Designing an antibody against a Micrarchaeota ubiquitin-like domain

The target is a ubiquitin-like domain-containing protein from unclassified Candidatus Micrarchaeota.

Target sequence: MSEFNIKVTQTTSGKEIILAVEGDYSVSSVLEVLAENLHLKDRFVLATKENKILNPDMTLEEAEIKENQELLLIPDPTGG

Starting antibody Fv, numbered sequentially along each chain: VH: EVKLVESGGDLVKPGGSLKLSCAASGFTIDEYTMSWVRQTPDKRLEWVATISYGEGDTYYPDSVKGRFTISRDNAKNTLYLQIDSLKSEDTAIYFCARDSLYSVMAYWGQGTSVTVSS VL: DIVMTQSPATLSVTPGDRVSLSCRASQTIHRDLHWYQQKSHESPRLLIKFASRPASGIPSRFSGSGSGSDFTLSINSVEPEDVGVYYCQNERISSSTFGGGTKLEIK

Computed backbone of the complex, before any changes:
Amino acid sequence: MSEFNIKVTQTTSGKEIILAVEGDYSVSSVLEVLAENLHLKDRFVLATKENKILNPDMTLEEAEIKENQELLLIPDPTGG
Amino acid sequence: EVKLVESGGDLVKPGGSLKLSCAASGFTIDEYTMSWVRQTPDKRLEWVATISYGEGDTYYPDSVKGRFTISRDNAKNTLYLQIDSLKSEDTAIYFCARDSLYSVMAYWGQGTSVTVSS
Amino acid sequence: DIVMTQSPATLSVTPGDRVSLSCRASQTIHRDLHWYQQKSHESPRLLIKFASRPASGIPSRFSGSGSGSDFTLSINSVEPEDVGVYYCQNERISSSTFGGGTKLEIK
Repeated sequence: MSEFNIKVTQTTSGKEIILAVEGDYSVSSVLEVLAENLHLKDRFVLATKENKILNPDMTLEEAEIKENQELLLIPDPTGG
Repeated sequence: EVKLVESGGDLVKPGGSLKLSCAASGFTIDEYTMSWVRQTPDKRLEWVATISYGEGDTYYPDSVKGRFTISRDNAKNTLYLQIDSLKSEDTAIYFCARDSLYSVMAYWGQGTSVTVSS
Repeated sequence: DIVMTQSPATLSVTPGDRVSLSCRASQTIHRDLHWYQQKSHESPRLLIKFASRPASGIPSRFSGSGSGSDFTLSINSVEPEDVGVYYCQNERISSSTFGGGTKLEIK
């Protein structure tokens, strides 16, 4: 599995981050990296531009995330 | 600073019950997934219960399902583990652990000791 | 059920040695593998997350590698304070499994 880029937009701030990832990264591992890079204090989720929330246990490959795909980092609707 | 302090471990007889507590400080307990992990005398680590952040879904391994109940009291900022029908194999040090924001047990308490013997 | 197998059970080393600890999963767990260090009379401490990412404050001599089912924790130059037991762990939302541990001791 080779490295590829994805673009993540934090909806609350409009910040865009381009991440180098691999298909066997879990959604939760990507969220951990984003939380560190953006100094997140609240819980967020990853979603597609079609507003499909990604399951944290799935890999990017299992969630069918492709090179240069755009993802949204949105406040977790269950985390208040 | 994140701090977890377990209590309630005791010497108990088989068939008895025990309720363990984990007092949390430095964070709000329902905002993070919390787990109980036990360490048996042979030093093996065994996960025994999880309660998820937010809605509080609970999960257990088959080995303890039906006997163990994880819960929390948000007003007291305290996690609990109710252990019923105690067996000798439940003898262990019980740790509570808090996940990071996402699925990694980043913080652990110091543990409370449970001994089950006749 | 995922079984995590660690080897060796005990590793006796001299300070300054480069060492490797093995963890194998019974099926693929991708990169969802974490390493913990437990010193005598202490609770476990998160060391490496997601196979290769050091936790905050972990000395640079510790590194992790592997994916799928075969994982390695490496210590470049063992220090006396590294004595303890090392556990690997696979964690999912609904379940968690630990390896049996590798005890690291100084000759």

Nothing here is measured: every structure is computed, and every effect on binding reflects a prediction model's judgment of the interface.

1. What does heavy-chain Y102E + light-chain R92T do? Y102, in CDR-H3, rests against target S28, L31, E32 and A35 and hydrogen-bonds to the F44 backbone. R92, in CDR-L3, touches target D57. Prediction: The design scores far below the starting antibody, which remains the reference. The model cannot place it reliably. Losing a well-seated ring and bringing negative charge toward target E32 are plausible causes, though R92T may contribute.

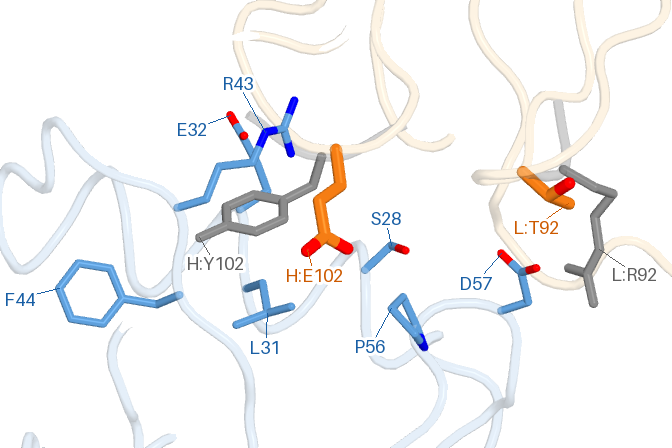
Heavy-chain Y102E + light-chain R92T near target L31, E32, F44 and D57, with old side chains gray, new ones orange and target residues blue. These views use one predicted model apiece and draw its polar contacts as dashes; the text counts only contacts that most of the models share.

2. How does heavy-chain G54D + light-chain F50Y fare? G54, in CDR-H2, has no consistent target contact, while F50, in CDR-L2, lies against target S29 and E32. Prediction: The modelled interaction is essentially unchanged, and the reference stays. Y50 keeps the ring's contacts and adds a hydrogen bond to target S28, and D54 reaches target T78. New polar contacts may only repay the cost of displacing water.

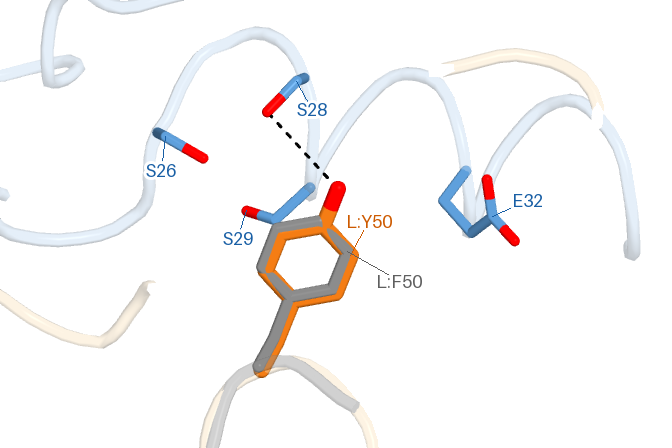
Light-chain F50Y beside target S28, S29 and E32.

3. What follows from heavy-chain L101N + light-chain I93R? L101, in CDR-H3, makes a backbone hydrogen bond to target R43. I93, in CDR-L3, touches target P56 and D57, with a backbone hydrogen bond to D57. Prediction: The pair is predicted to boost binding and becomes the reference. N101 keeps the R43 bond, hydrogen-bonds to target E32 and touches A35, while the backbones of heavy-chain Y102 and S103 also engage E32. R93 retains only its backbone bond. The amide's fit to this polar patch is the likelier explanation, although neither substitution is tested alone.

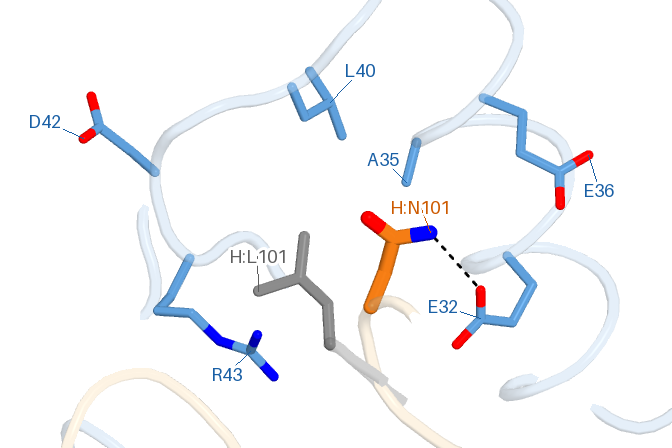
Heavy-chain L101N among target E32, A35 and R43.

4. What about heavy-chain Y53R + E55G, both in CDR-H2? Y53 lies against target R43, G79 and G80 and hydrogen-bonds to D76, while E55 grazes target T78 and G79. Prediction: The design ranks much worse and is dropped. R53 keeps only the R43 contact, G55 makes no lasting contact, and heavy-chain N101 lets go of target E32. Setting one arginine against another probably introduces repulsion.

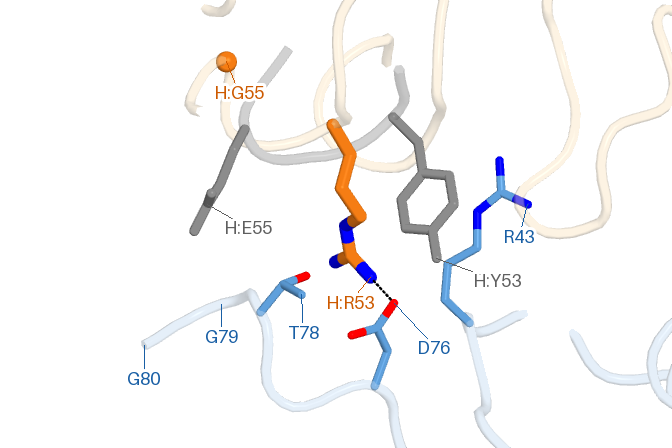
Heavy-chain Y53R + E55G near target R43, D76 and T78.

5. What happens with light-chain I29F + H30G + R93V? In CDR-L1, I29 has no regular target contact and H30 touches target T59. R93 holds target D57 through a backbone hydrogen bond. Prediction: The modelled interaction gets stronger, making this the reference. V93 keeps that bond and nestles against target P56 and D57. F29 stays off the target, and G30 only skims target D24 and T59. Light-chain S67 gains a hydrogen bond to target D24, and light-chain R92 touches D57. Smaller side chains may let the loops settle closer, but the credit cannot be divided.

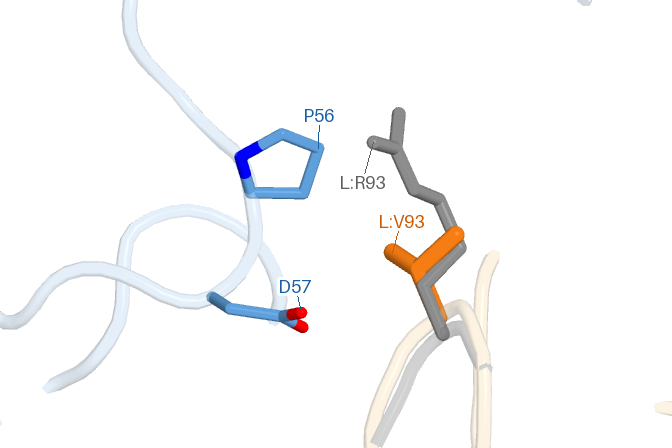
Light-chain R93V beside target P56 and D57.

6. What is the effect of heavy-chain S52D + S100N + light-chain R31W? S52 makes no stable contact, and S100 brushes target E32. R31, in CDR-L1, forms salt bridges with target E22 and D24, bonds to the D24 backbone and leans on Y25. Prediction: The combination is computed to be unfavorable and is set aside. W31 lies across target Y25, S29 and V33, N100 hydrogen-bonds to E32, and D52 stays unengaged. These gains may not cover the lost salt bridges and light-chain S67's lost bond to target D24.

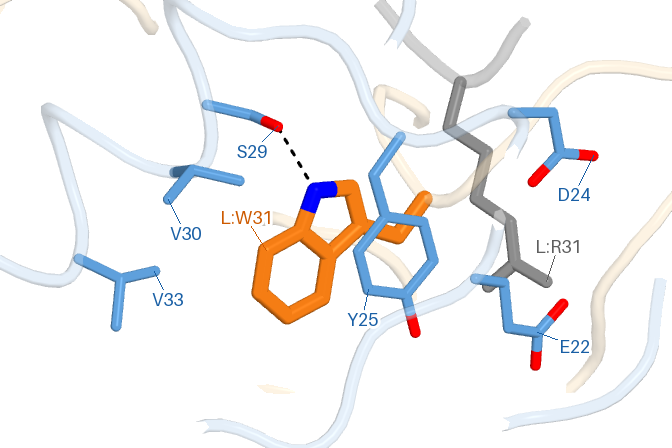
Light-chain R31W with target E22, D24, Y25, S29 and V33.

7. How does light-chain F29P + R31K compare? F29 has no consistent target contact, while R31 engages target E22, D24 and Y25. Prediction: It scores below the reference, which stands. Despite its positive charge, K31 forms neither salt bridge and touches only Y25. P29 makes no contact but could reshape the loop. Heavy-chain N101 also loses its bonds to target E32, so the cost may extend beyond CDR-L1.

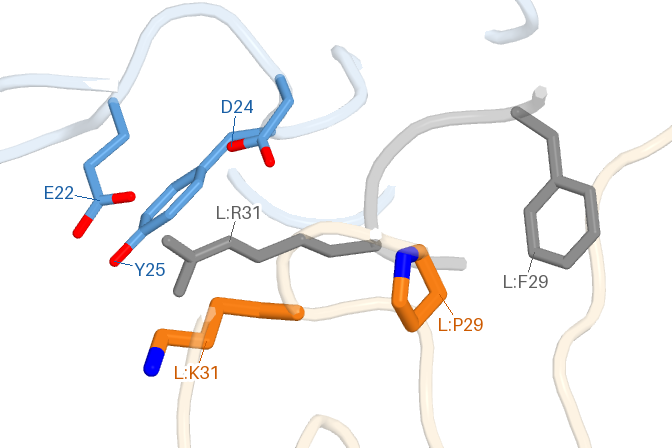
Light-chain F29P + R31K near target E22, D24 and Y25.

8. What does heavy-chain N101F + light-chain G30H bring? N101 hydrogen-bonds to target E32 and R43 and touches A35, while G30 skims target D24 and T59. Prediction: The pair is predicted to diminish binding and is not kept. F101 lies against target K41, D42 and R43, retaining the backbone bond to R43, and H30 touches T59 again. The backbones of heavy-chain Y102 and S103 release target E32. A ring unable to replace the amide's hydrogen bonding may unsettle CDR-H3, though restoring H30 could also matter.

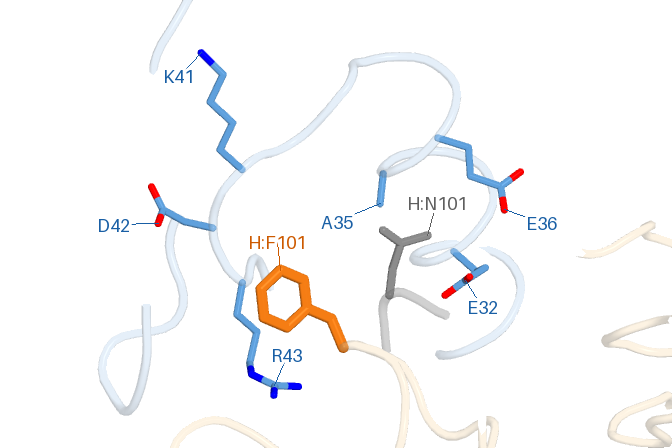
Heavy-chain N101F among target E32, K41, D42 and R43.

9. Where does heavy-chain S52N + N101W + light-chain F50T land? S52 is unengaged, N101 bonds to target E32 and R43, and F50 covers target S29 and E32. Prediction: It ranks far worse, leaving the reference in place. W101 touches target L40, D42 and R43 but loses the asparagine's hydrogen bonds. T50 reaches only S29, and N52 grazes target G80. Both chains give up contacts with E32, which may explain the size of the drop.

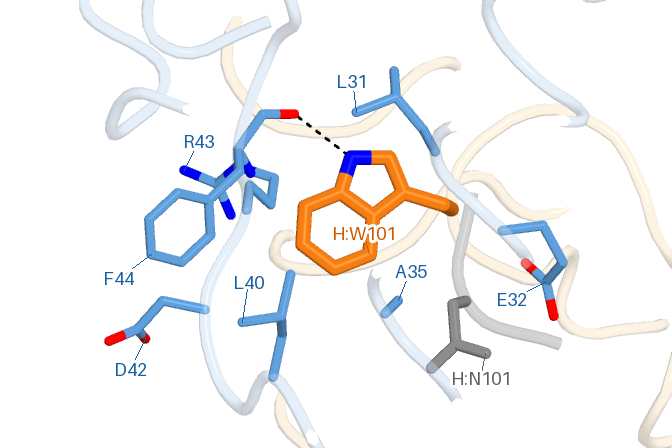
Heavy-chain N101W with target E32, L40, D42 and R43.

10. What comes of heavy-chain Y53H + E55N + light-chain D32Q? Y53 touches target R43 and hydrogen-bonds to D76, and E55 touches target T78. D32, in CDR-L1, hydrogen-bonds to target S26. Prediction: The modelled interaction gets weaker, so the reference holds. H53 keeps only R43, and N55 loses contact. The longer Q32 still touches S26 but bonds to target D57 instead, while heavy-chain N101 loses its bonds to E32. The original side chains probably suit these distances better.

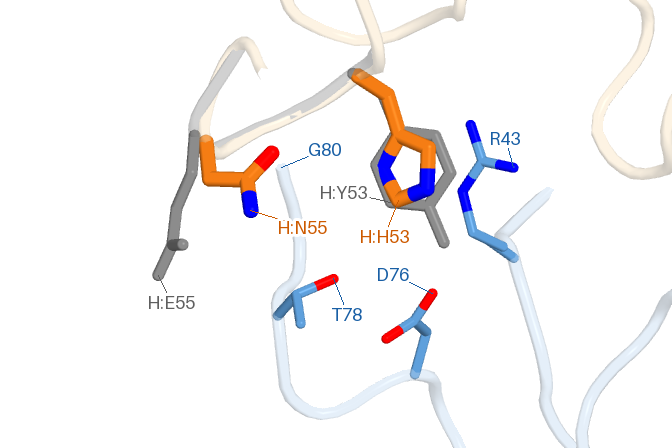
Heavy-chain Y53H + E55N near target R43, D76 and T78, with the earlier binder overlaid on the new pose.

11. What does light-chain R31I + R53L + V93R change? R31 forms salt bridges with target E22 and D24, and R53, in CDR-L2, forms one with target E36. V93 sits against target P56 and D57. Prediction: The design scores above the reference and replaces it. The antibody settles into a different position, with I31 against target Y25 and S29 and L53 against E32 and V33. R93 bonds to the D57 backbone and forms a salt bridge with target E62. Heavy-chain N101 trades its bonds to target E32 for one to the K41 backbone, and heavy-chain Y53 releases target D76. Compact nonpolar contacts and a newly placed charge together seem to outweigh the lost bonds.

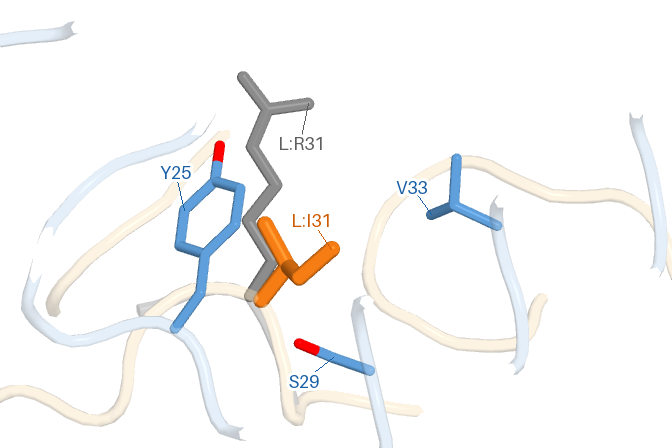
Light-chain R31I near target Y25, S29 and V33, with the earlier binder overlaid on the new pose.

12. How does heavy-chain Y32G + Y102V + light-chain R92K perform? Y32, in CDR-H1, grazes target R43. Y102 contacts target L31, E32 and R43 and bonds to the F44 backbone, while R92 now bonds to the target's D24 backbone. Prediction: The design is computed to be strongly unfavorable and is dropped. V102 touches only E32, K92 just brushes target D57, and G32 still grazes R43. Light-chain R93 loses its salt bridge to target E62. Valine lacks tyrosine's reach and hydroxyl, probably one part of the loss.

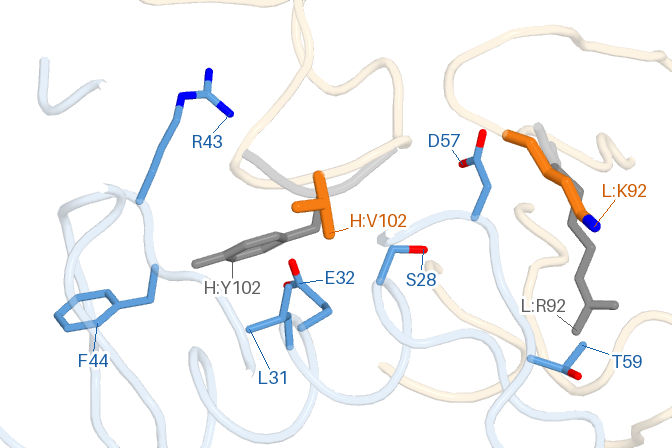
Heavy-chain Y102V + light-chain R92K with target L31, E32, R43, F44 and D57.

13. What results from heavy-chain S100R + light-chain D32N? S100 lightly contacts target E32 and R43, and D32 hydrogen-bonds to target S26. Prediction: The pair scores far below the reference and is discarded. No dependable binding arrangement emerges, so contacts cannot explain the result. Arginine might crowd CDR-H3 or repel target R43, and asparagine might be a poorer partner for S26.

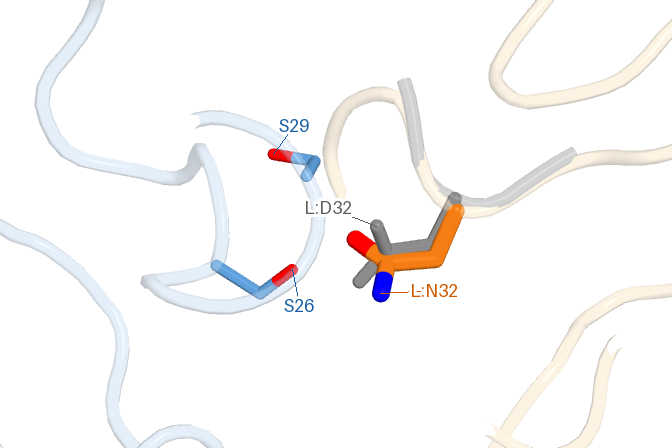
Light-chain D32N near target S26 and S29, with the variant overlaid on the earlier design's pose.

14. What about heavy-chain Y32G + Y53W + light-chain R92Y? Y32 skims target R43, Y53 rests against it, and R92 bonds to the target's D24 backbone. Prediction: The modelled interaction gets much weaker, and the reference stays. W53 leaves R43 and only grazes target D76 and T78, while Y92 gives up D24 for glancing contacts with target T59 and E62. G32 still skims R43, but heavy-chain Y102 loses touch with it. Neither new ring appears to fit where its predecessor did.

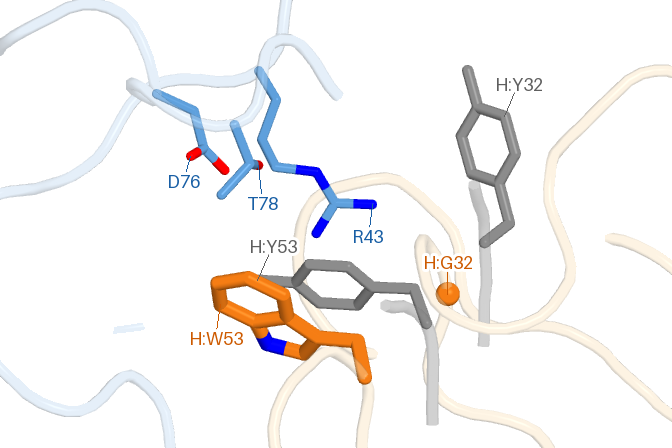
Heavy-chain Y32G + Y53W near target R43, D76 and T78.

15. How does light-chain G30N + L53Y turn out? G30 makes a backbone hydrogen bond to target D24, and L53 lies against target E32 and V33. Prediction: The pair is predicted to diminish binding sharply and is not carried forward. N30 bonds to target E22 instead, and Y53 finds no lasting contact. Light-chain I31 loses target S29, and heavy-chain N101 returns from target K41 to E32. The added bulk may disrupt the fit reached in design 11.

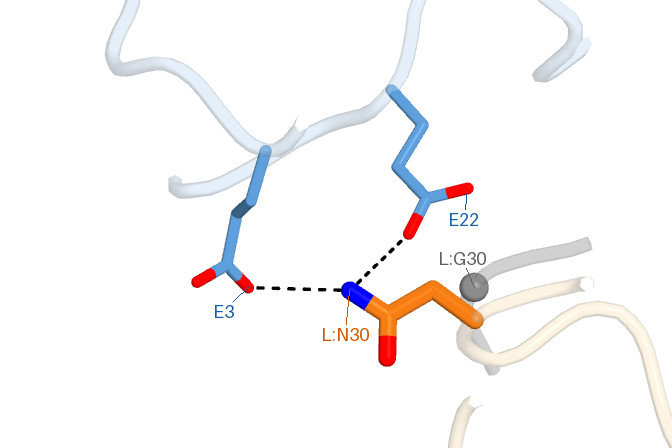
Light-chain G30N near target E3 and E22, with the earlier binder overlaid on the new pose.

16. What happens with heavy-chain N101S + Y102V + light-chain R92Y? N101 bonds to target K41 and R43, Y102 contacts target L31, E32, R43 and F44, and R92 bonds to target D24. Prediction: The design ranks far worse, and the reference is retained. The model finds no trustworthy placement. Shortening both CDR-H3 side chains plausibly removes a central anchor, although R92Y may share responsibility.

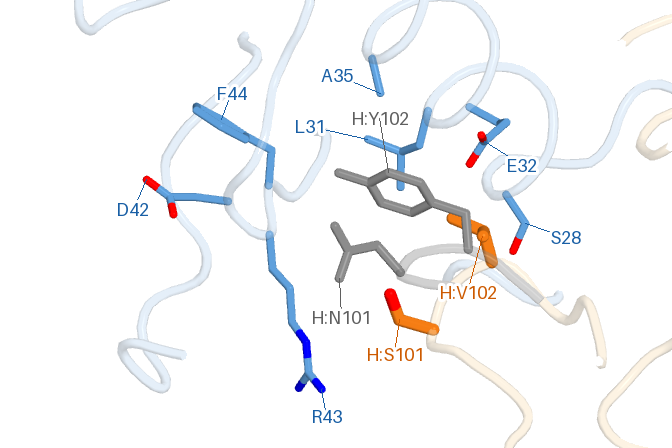
Heavy-chain N101S + Y102V with target L31, E32, R43 and F44.

Design 11 is the best overall and is predicted to bind far better than the start, with a confidently modelled interface. It carries heavy-chain L101N and light-chain I29F + H30G + R31I + R53L + I93R.

Final sequence: VH: EVKLVESGGDLVKPGGSLKLSCAASGFTIDEYTMSWVRQTPDKRLEWVATISYGEGDTYYPDSVKGRFTISRDNAKNTLYLQIDSLKSEDTAIYFCARDSNYSVMAYWGQGTSVTVSS VL: DIVMTQSPATLSVTPGDRVSLSCRASQTFGIDLHWYQQKSHESPRLLIKFASLPASGIPSRFSGSGSGSDFTLSINSVEPEDVGVYYCQNERRSSSTFGGGTKLEIK

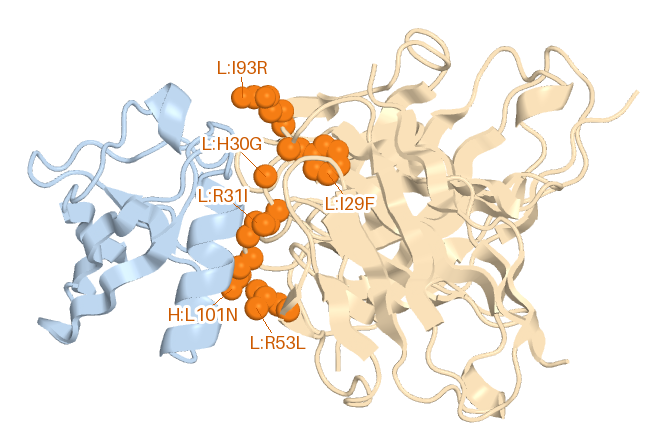
The final complex, with the target pale blue, the antibody pale orange and side chains that differ from the start shown as orange spheres.

What does this target want? Around target L31, E32 and K41 to F44, the predictions favor a small amide at heavy-chain 101 and tyrosine at 102, both able to hydrogen-bond to the target backbone. Tyrosine at heavy-chain 53 suits target R43, which heavy-chain E31 also holds through a backbone bond.

Along target Y25 and the helical S29 to V33 stretch, they favor compact nonpolar residues at light-chain 31 and 53 and a ring, phenylalanine or tyrosine, at 50. Light-chain G30 and R92 bond to target D24, and light-chain D32 to target S26. Positive charge works where it reaches a partner, as light-chain K49 does with target E32 and E36, and light-chain R93 with target E62. Position 93 is tolerant, however, and isoleucine and valine also keep a backbone bond to target D57.

The predictions disfavor designs that put aromatic bulk at heavy-chain 101, add arginine near target R43, enlarge light-chain G30, or replace heavy-chain Y53 or Y102 or light-chain D32 or R92. These preferences all come from combined substitutions, and Y102 never changes without R92, so each is an inference about what shapes predicted binding.